Designing a minibinder against an ABM domain-containing protein

How can a small protein grip a surface that is part oily, part charged and part bare backbone? The site on this ABM domain-containing protein from Actinomycetes poses that problem. Its helical portion mixes nonpolar and acidic side chains, while a neighbouring loop and strand offer backbone groups for hydrogen bonding. All structures and binding effects described here are inferred by computation rather than observed.

The target sequence is MSTLVTAELFAQPGRGDDVAQLLLDILGESLKHEGCEDIRILRDQNDPDHVTGLTQWTEAHHYTDYLAWRTERGFTATFEAMLTRPLVLHYYDELYHGQGVAARNEQA

The starting binder, 87 residues long, is GEVVEERVRPSRNPDRPNRLALERRSGGRTVIPVYRRREVDENGRIRYRVVIFTFRPDNTVRIETIRITARDEDELVEILRRILERR

The two are predicted to dock like this:
């Protein structure tokens, strides 16, 4: 079963777009890491400076290994300089994943 | 609180992280050292760059990089064990 990891970034006031853009700039490389299955970048509708990476991995260690890789290359320090709090991480077991009728596409 | 020790063999791909699955659980904190890269210094000694994650009870994470000189991975694990005992 896949592991989902949420990485919440609490940007300094007015820096939410900078944080979001930083994440968007690296997505292509992130999607190529071992175990990566899906990535969504989310913005809190009530707080434009609260940005979240919602990521899906074959196993939990894939995300942790990926973040260590980013950290050694200095990326982690870059986004931490824009935050008011340390990175918040939650690792979830996926208990269920379904596709609703509205999401299905019959184009084939 | 039991300490679980697990070793991960280094990846042969230099762009992929090497995981050193050595955990310490104490007081609601979990500390995971992740082996990342092995280097040889000017004196021929092996230097390891280790990224350590500290997961706190409020789900914040401290991320730090340390450098450890060790003759091999067995010595690296022993040094890390001592470091983790102090955290």
């Amino acid at each position: 079963m896949s592991t989902l990891v949420t990485a919440e970034l609490f940007a300094q006031p007015g820096r939410g777009d900078d944080v979001a853009q930083l994440l968007l700039d690296i997505l292509g490389e992130s999607l190529k890491h071992e175990g990566c299955e899906d990535i969504r970048i989310l913005r809190d509708q009530n707080d434009p400076d609260h940005v979240t990476g919602l990521t899906q991995w074959t196993e939990a260690h894939h995300y942790t290994d990926y973040l260590a890789w980013r950290t050694e290359r200095g990326f982690t320090a870059t986004f931490e300089a824009m935050l008011t709090r340390p990175l918040v991480l939650h690792y979830y077991d996926e208990l269920y994943h379904g596709q609703g009728v509205a999401a299905r596409n019959e184009q084939a | 609180g039991e300490v679980v020790e697990e070793r991960v063999r280094p990846s042969r791909n230099p762009d992929r992280p090497n995981r050193l699955a050595l955990e310490r659980r104490s007081g609601g904190r979990t500390v995971i050292p992740v082996y990342r890269r092995r280097e040889v210094d000017e004196n021929g000694r092996i230097r390891y760059r280790v990224v350590i994650f500290t997961f706190r009870p409020d789900n914040t994470v401290r991320i730090e990089t340390i450098r450890i000189t060790a003759r091999d991975e067995d010595e690296l694990v022993e040094i890390l064990r001592r470091i983790l005992e102090r955290r």

The binder starts with its sheet against the site. Its Val51 and Phe53 rest on the target's helix, its Arg36 and Arg37 form salt bridges with target Glu72, and its Asn59 and Val61 hydrogen-bond, backbone to backbone, with target Leu89 and Leu87. Each step mutates the current lead, meaning the best design so far.

The first step builds P33K from the starting design, and the variant is predicted to be the stronger binder. Neither proline nor lysine at this third-strand position holds a steady contact with the target. Nearby, however, binder Tyr35 gains packing on target Thr64 and Asp65 and a hydrogen bond to Asp65, while binder Arg19, Val34 and Arg36 give up some packing. Proline lacks a backbone NH and fits strands poorly, so removing it may let this strand settle differently. P33K is carried forward.

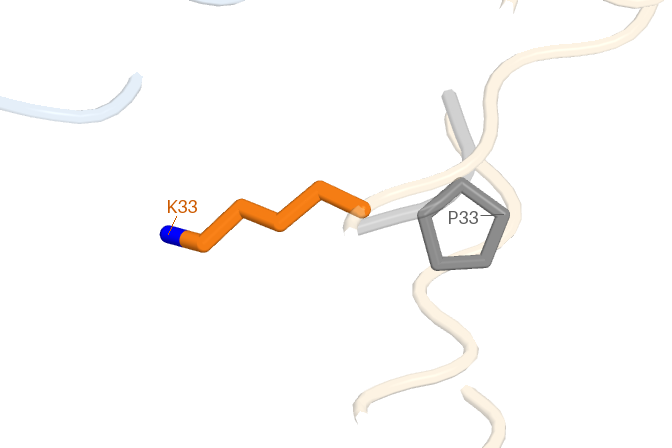
P33K, with no target residue near enough to draw; close-ups show the old side chain in gray, the new in orange and target residues in blue. Each close-up shows one of several predicted models, with close polar atoms joined by dashes; some don't hold up in repeat predictions, and the text doesn't count them.

With F53I, in the fourth strand, predicted binding goes down. Binder Phe53 spans target Thr64, Leu67 and Ala68, whereas isoleucine reaches only the latter two. Binder Val51 and Ile63 pick up some packing, but the smaller, branched side chain apparently cannot replace a broad ring. Phe53 stays.

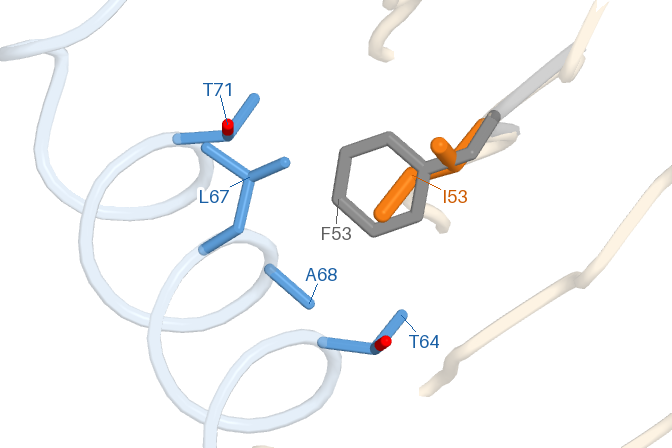
F53I beside target Thr64, Leu67, Ala68 and Thr71.

The computed effect of Y35F on binding, judged against the current lead, is a reduction. Phenylalanine preserves the packing on target Thr64, Asp65 and Ala68 but loses the hydrogen bonds to Asp65, including one to its backbone. The two residues differ only by a hydroxyl, so those bonds are the likely reason tyrosine does better.

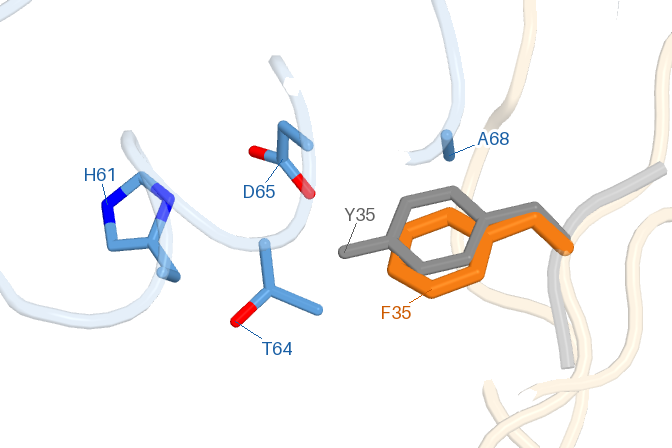
Y35F beside target His61, Thr64, Asp65 and Ala68.

Next, N18G/A21L/N59G is set against the current lead, and its modelled binding is superior. Binder positions 18, in a loop, and 21, in the second strand, have no steady target contact before or after. In the fifth strand, Gly59 gives up asparagine's packing and hydrogen bond with target His90 but keeps the backbone bond to Leu89. The contacts do not explain the gain, and no single mutation can be credited. All three are carried forward.

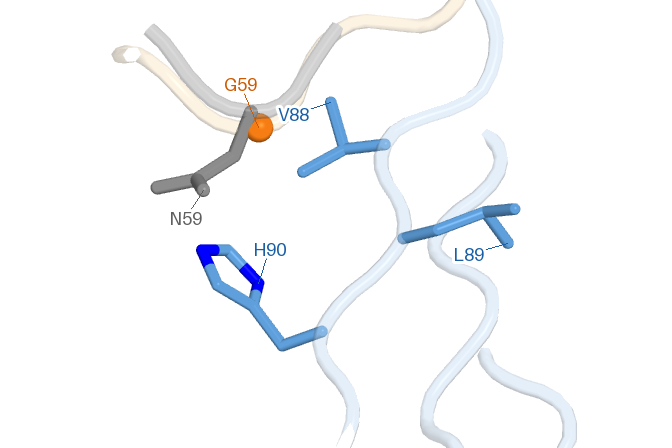
N59G beside target Val88, Leu89 and His90.

For R19N/V51H/T65H, predicted binding deteriorates sharply, and no reliable bound arrangement emerges. In the current lead, binder Val51 packs on target Thr71, while binder Arg19 and Thr65 only graze target Glu72 and Thr71, respectively. Two histidines may crowd this part of the helix, but their effects cannot be separated from the loss of the loop arginine.

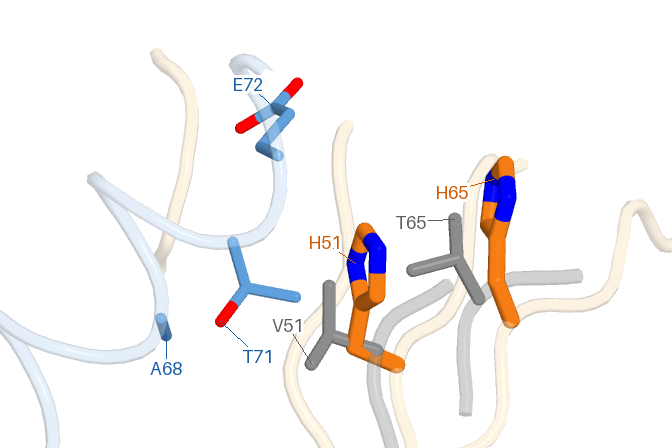
V51H and T65H beside target Ala68, Thr71 and Glu72.

The T60P variant is expected to be a much weaker binder than the current lead, and its placement on the target becomes uncertain. Binder Thr60 packs on target Pro86 and lies between the two residues that pair with the target's backbone. Proline restricts backbone angles and removes an NH, so it plausibly distorts this stretch of the fifth strand.

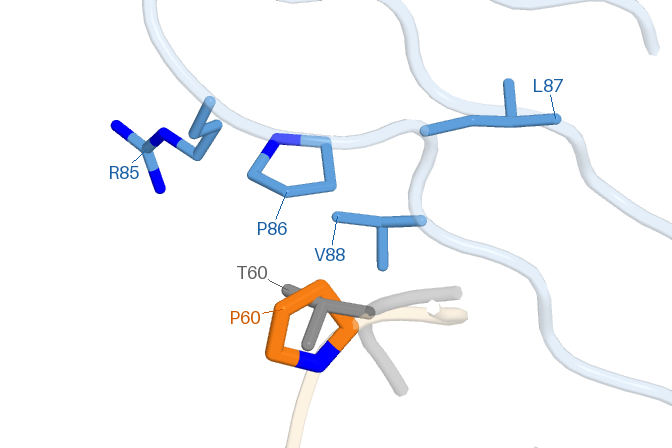
T60P beside target Arg85, Pro86, Leu87 and Val88.

With F55Y, computed binding goes down. Binder Phe55, in the fourth strand, only brushes target Thr64, Leu89 and Tyr91, whereas tyrosine packs on Tyr91 and hydrogen-bonds to it. The contacts alone would suggest a gain. Perhaps the new bond does not repay the cost of taking the hydroxyl out of water.

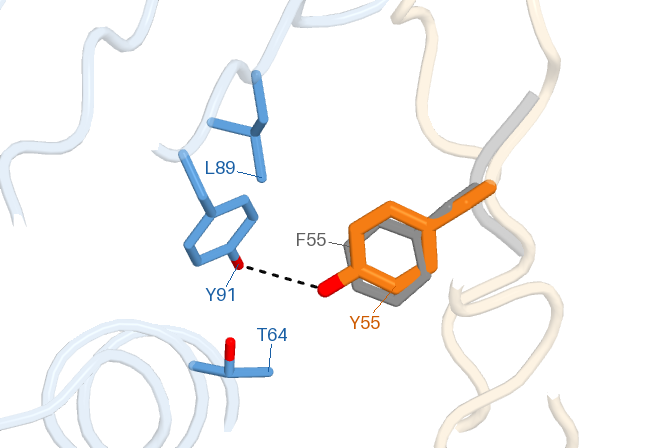
F55Y beside target Thr64, Leu89 and Tyr91.

Y35F returns, now in the lead carrying N18G/A21L/N59G, and its predicted effect on binding is again a reduction. The ring stays on the helix, but the hydrogen bonds to target Asp65 vanish, as does a contact between binder Lys33 and target Thr64. The same result in two backgrounds strengthens the case for the hydroxyl.

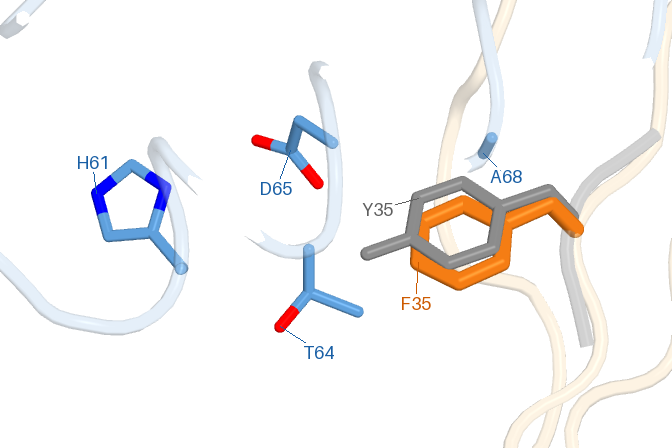
Y35F beside target His61, Thr64, Asp65 and Ala68.

When S26V is set against the current lead, its modelled binding proves superior. Neither residue at this second-strand position touches the target steadily. Elsewhere, binder Lys33 leaves target Thr64, and binder Arg37 no longer sits near the like charge of target Arg73. That relief also occurs in variants that fare worse, so it is not a sufficient explanation. Valine favors strands and may steady the binder's sheet. S26V joins the current lead.

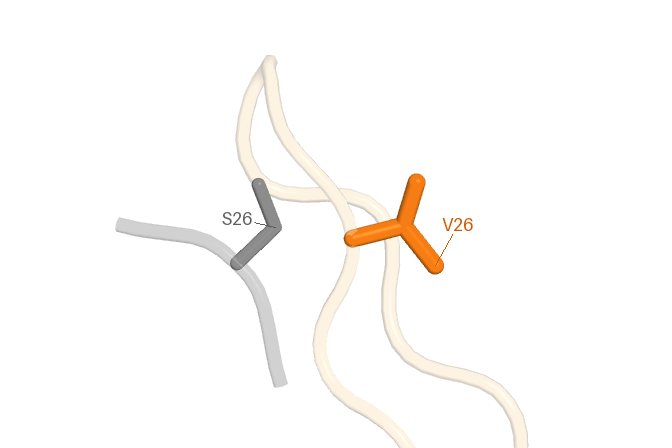
S26V, with the old binder laid onto the new pose and no target residue near enough to draw.

For G18A, predicted binding deteriorates. In the current lead, the binder's loop residue Gly18 skims target Asp65, Ala68 and Trp69. Alanine instead makes only a faint contact with Glu72, and binder Arg49 loses its packing on that glutamate. Even a methyl group may alter a loop that relies on glycine's backbone freedom.

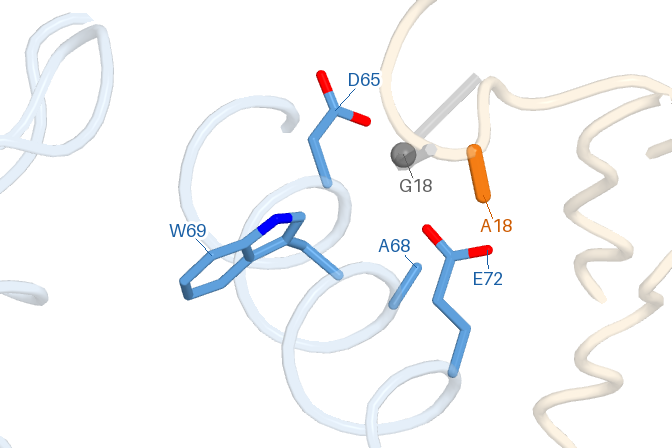
G18A beside target Asp65, Ala68, Trp69 and Glu72.

The F53W variant is predicted to be by far the weaker binder, with no dependable model of the complex. The indole is probably too large for the space that phenylalanine fills against target Thr64, Leu67 and Ala68. Together with F53I, this suggests a close requirement for size and shape.

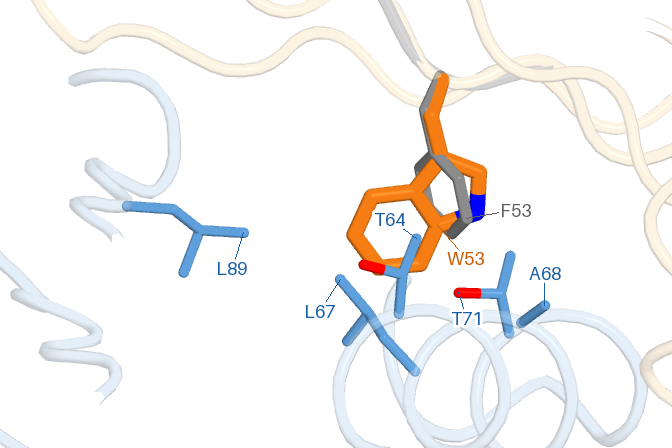
F53W, laid onto the earlier design's pose, beside target Thr64, Leu67, Ala68, Thr71 and Leu89.

With V34Y/R49A/V51F, expected binding goes down steeply, and the binder finds no convincing position. In the current lead, its Val34 has no steady target contact, its Arg49 packs on target Glu72, and its Val51 packs on Thr71 and Glu72. Removing a positive side chain beside an acid could hurt, as could forcing a ring into valine's place, but this step cannot apportion the loss.

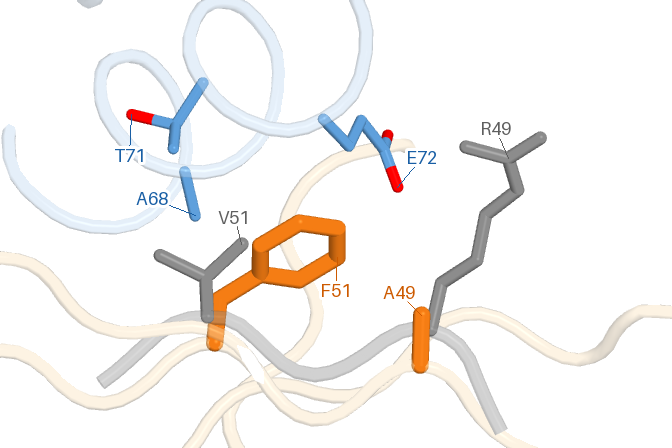
V51F and R49A beside target Ala68, Thr71 and Glu72.

The computed effect of Y35E on binding is a large reduction, leaving the bound geometry unresolved. Glutamate removes the ring that covers target Thr64, Asp65 and Ala68. It would also put a negative charge beside Asp65, where tyrosine can donate a hydrogen bond, so lost packing and repulsion probably compound each other.

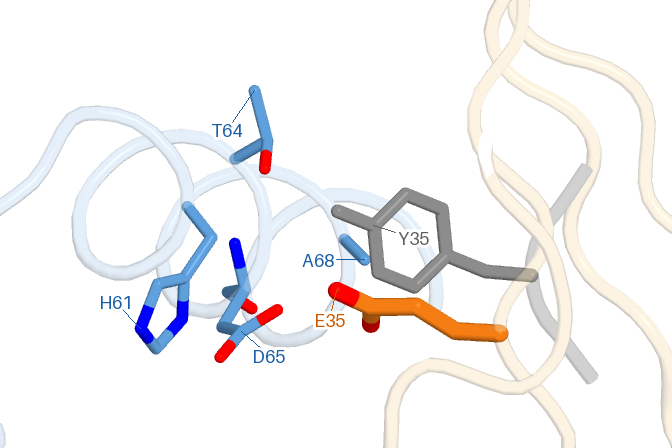
Y35E beside target His61, Thr64, Asp65 and Ala68.

F55Y is now set against the lead carrying S26V, and its predicted binding is far inferior. Here binder Phe55 packs on target Tyr91. Tyrosine keeps that contact, hydrogen-bonds to Tyr91 and adds packing on Leu89. The contacts explain neither the loss nor its greater size this time, a reminder that an extra hydrogen bond need not be a net gain.

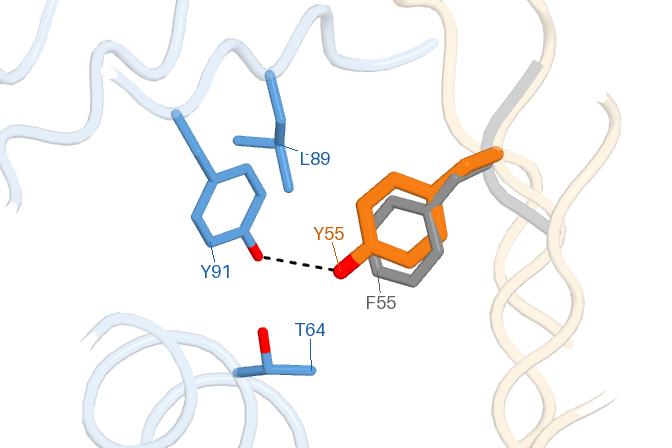
F55Y beside target Thr64, Leu89 and Tyr91.

For G18F, modelled binding deteriorates versus the current lead. The new ring packs on target Ala68 and Glu72, and binder Lys33 regains target Thr64. However, binder Pro17 loses target Trp69, and binder Arg37 loses its packing on Glu72. As with alanine, a side chain here seems to disturb other contacts, so Gly18 stays.

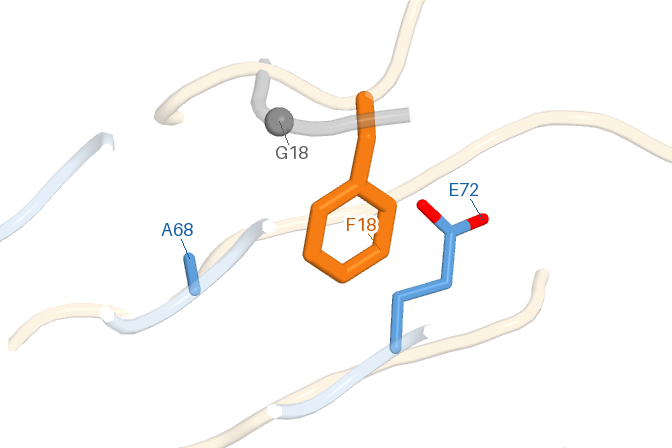
G18F beside target Ala68 and Glu72, with the old binder laid onto the new pose.

The F55L variant is predicted to bind more weakly than the current lead. Leucine makes only glancing contact with target Leu89 and Tyr91, where phenylalanine packs on Tyr91. Taken with the tyrosine results, this suggests that the position suits an aromatic ring without a polar tip.

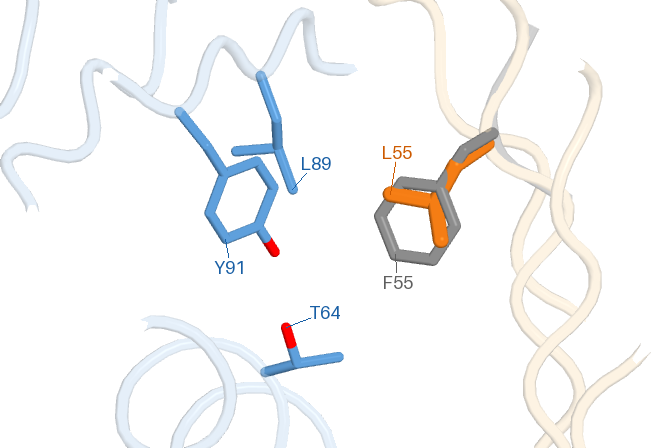
F55L beside target Thr64, Leu89 and Tyr91.

With E6V/V51F/D72S, computed binding falls a long way, and no trustworthy complex forms. Binder Glu6, in the first strand, and binder Asp72, in a loop, have no steady target contacts in the current lead. Val51, against target Thr71 and Glu72, is the natural suspect, since every variant that enlarges it fares badly. It is never mutated alone, though, so this remains an inference.

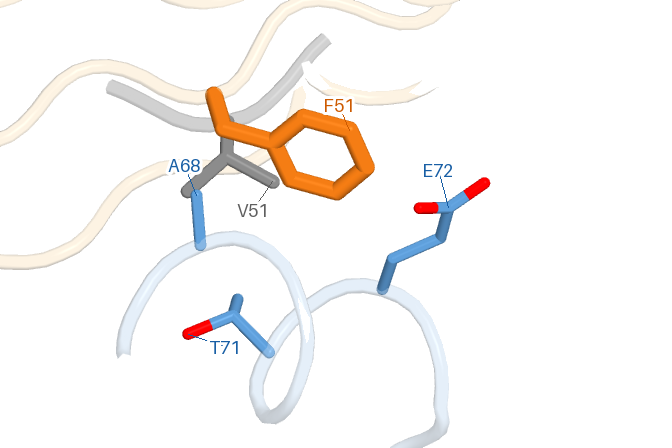
V51F beside target Ala68, Thr71 and Glu72.

The predicted effect of Y35D on binding is a large reduction, with no credible placement on the target. Like glutamate, aspartate gives up tyrosine's packing and donor hydroxyl and would bring an acid near target Asp65. Both acids fare much worse than the lead, which suggests that polarity alone cannot substitute for tyrosine.

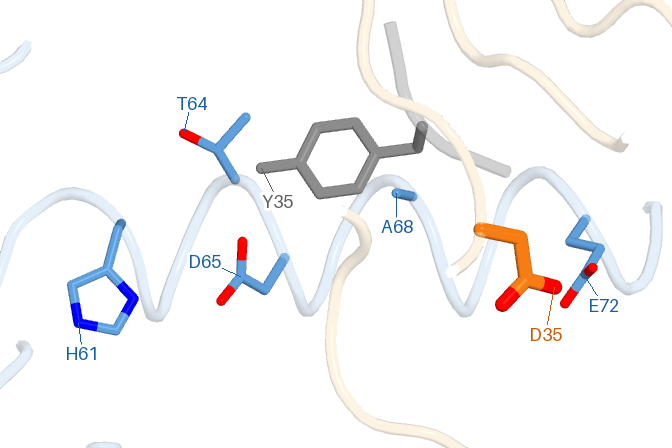
Y35D, laid onto the earlier design's pose, beside target His61, Thr64, Asp65, Ala68 and Glu72.

The best design overall carries N18G/A21L/S26V/P33K/N59G. It is predicted to bind far better than the start, and its interface is modelled with confidence.

Its sequence is GEVVEERVRPSRNPDRPGRLLLERRVGGRTVIKVYRRREVDENGRIRYRVVIFTFRPDGTVRIETIRITARDEDELVEILRRILERR

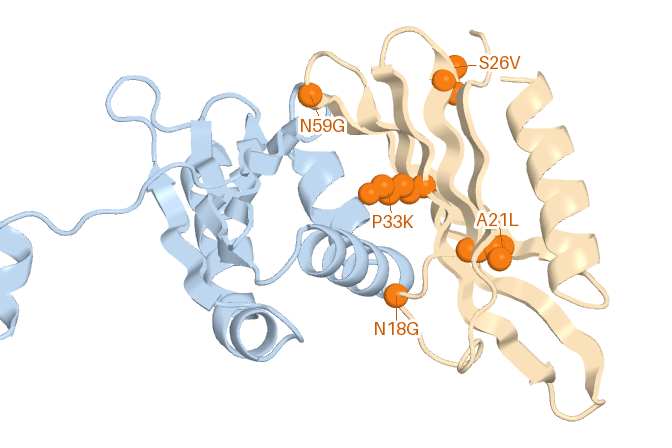
The final complex, with the target in pale blue, the binder in pale orange and side chains that differ from the start as orange spheres.

On the target's helix, the predictions favor binder Tyr35, supplying both a ring and a hydroxyl at target Asp65, and binder Phe53, covering Thr64, Leu67 and Ala68. A compact Val51 appears to suit target Thr71 and Glu72, although it is tested only in combinations. The best design also meets Glu72 with its Arg37 and Arg49, and rests its Pro17 on target Trp69 and its Ile63 on Thr71.

Along the target's loop and strand, the predictions favor phenylalanine at binder position 55, against target Tyr91, and an undistorted strand in which binder Gly59 and Val61 pair with target Leu89 and Leu87 while binder Thr60 packs on Pro86. Within the binder, they favor glycine at 18 and the strand-compatible Val26 and Lys33, whose benefit seems indirect. They disfavor acids or a missing hydroxyl at 35, isoleucine or tryptophan at 53, tyrosine or leucine at 55, proline at 60 and, less certainly, bulky rings at 51.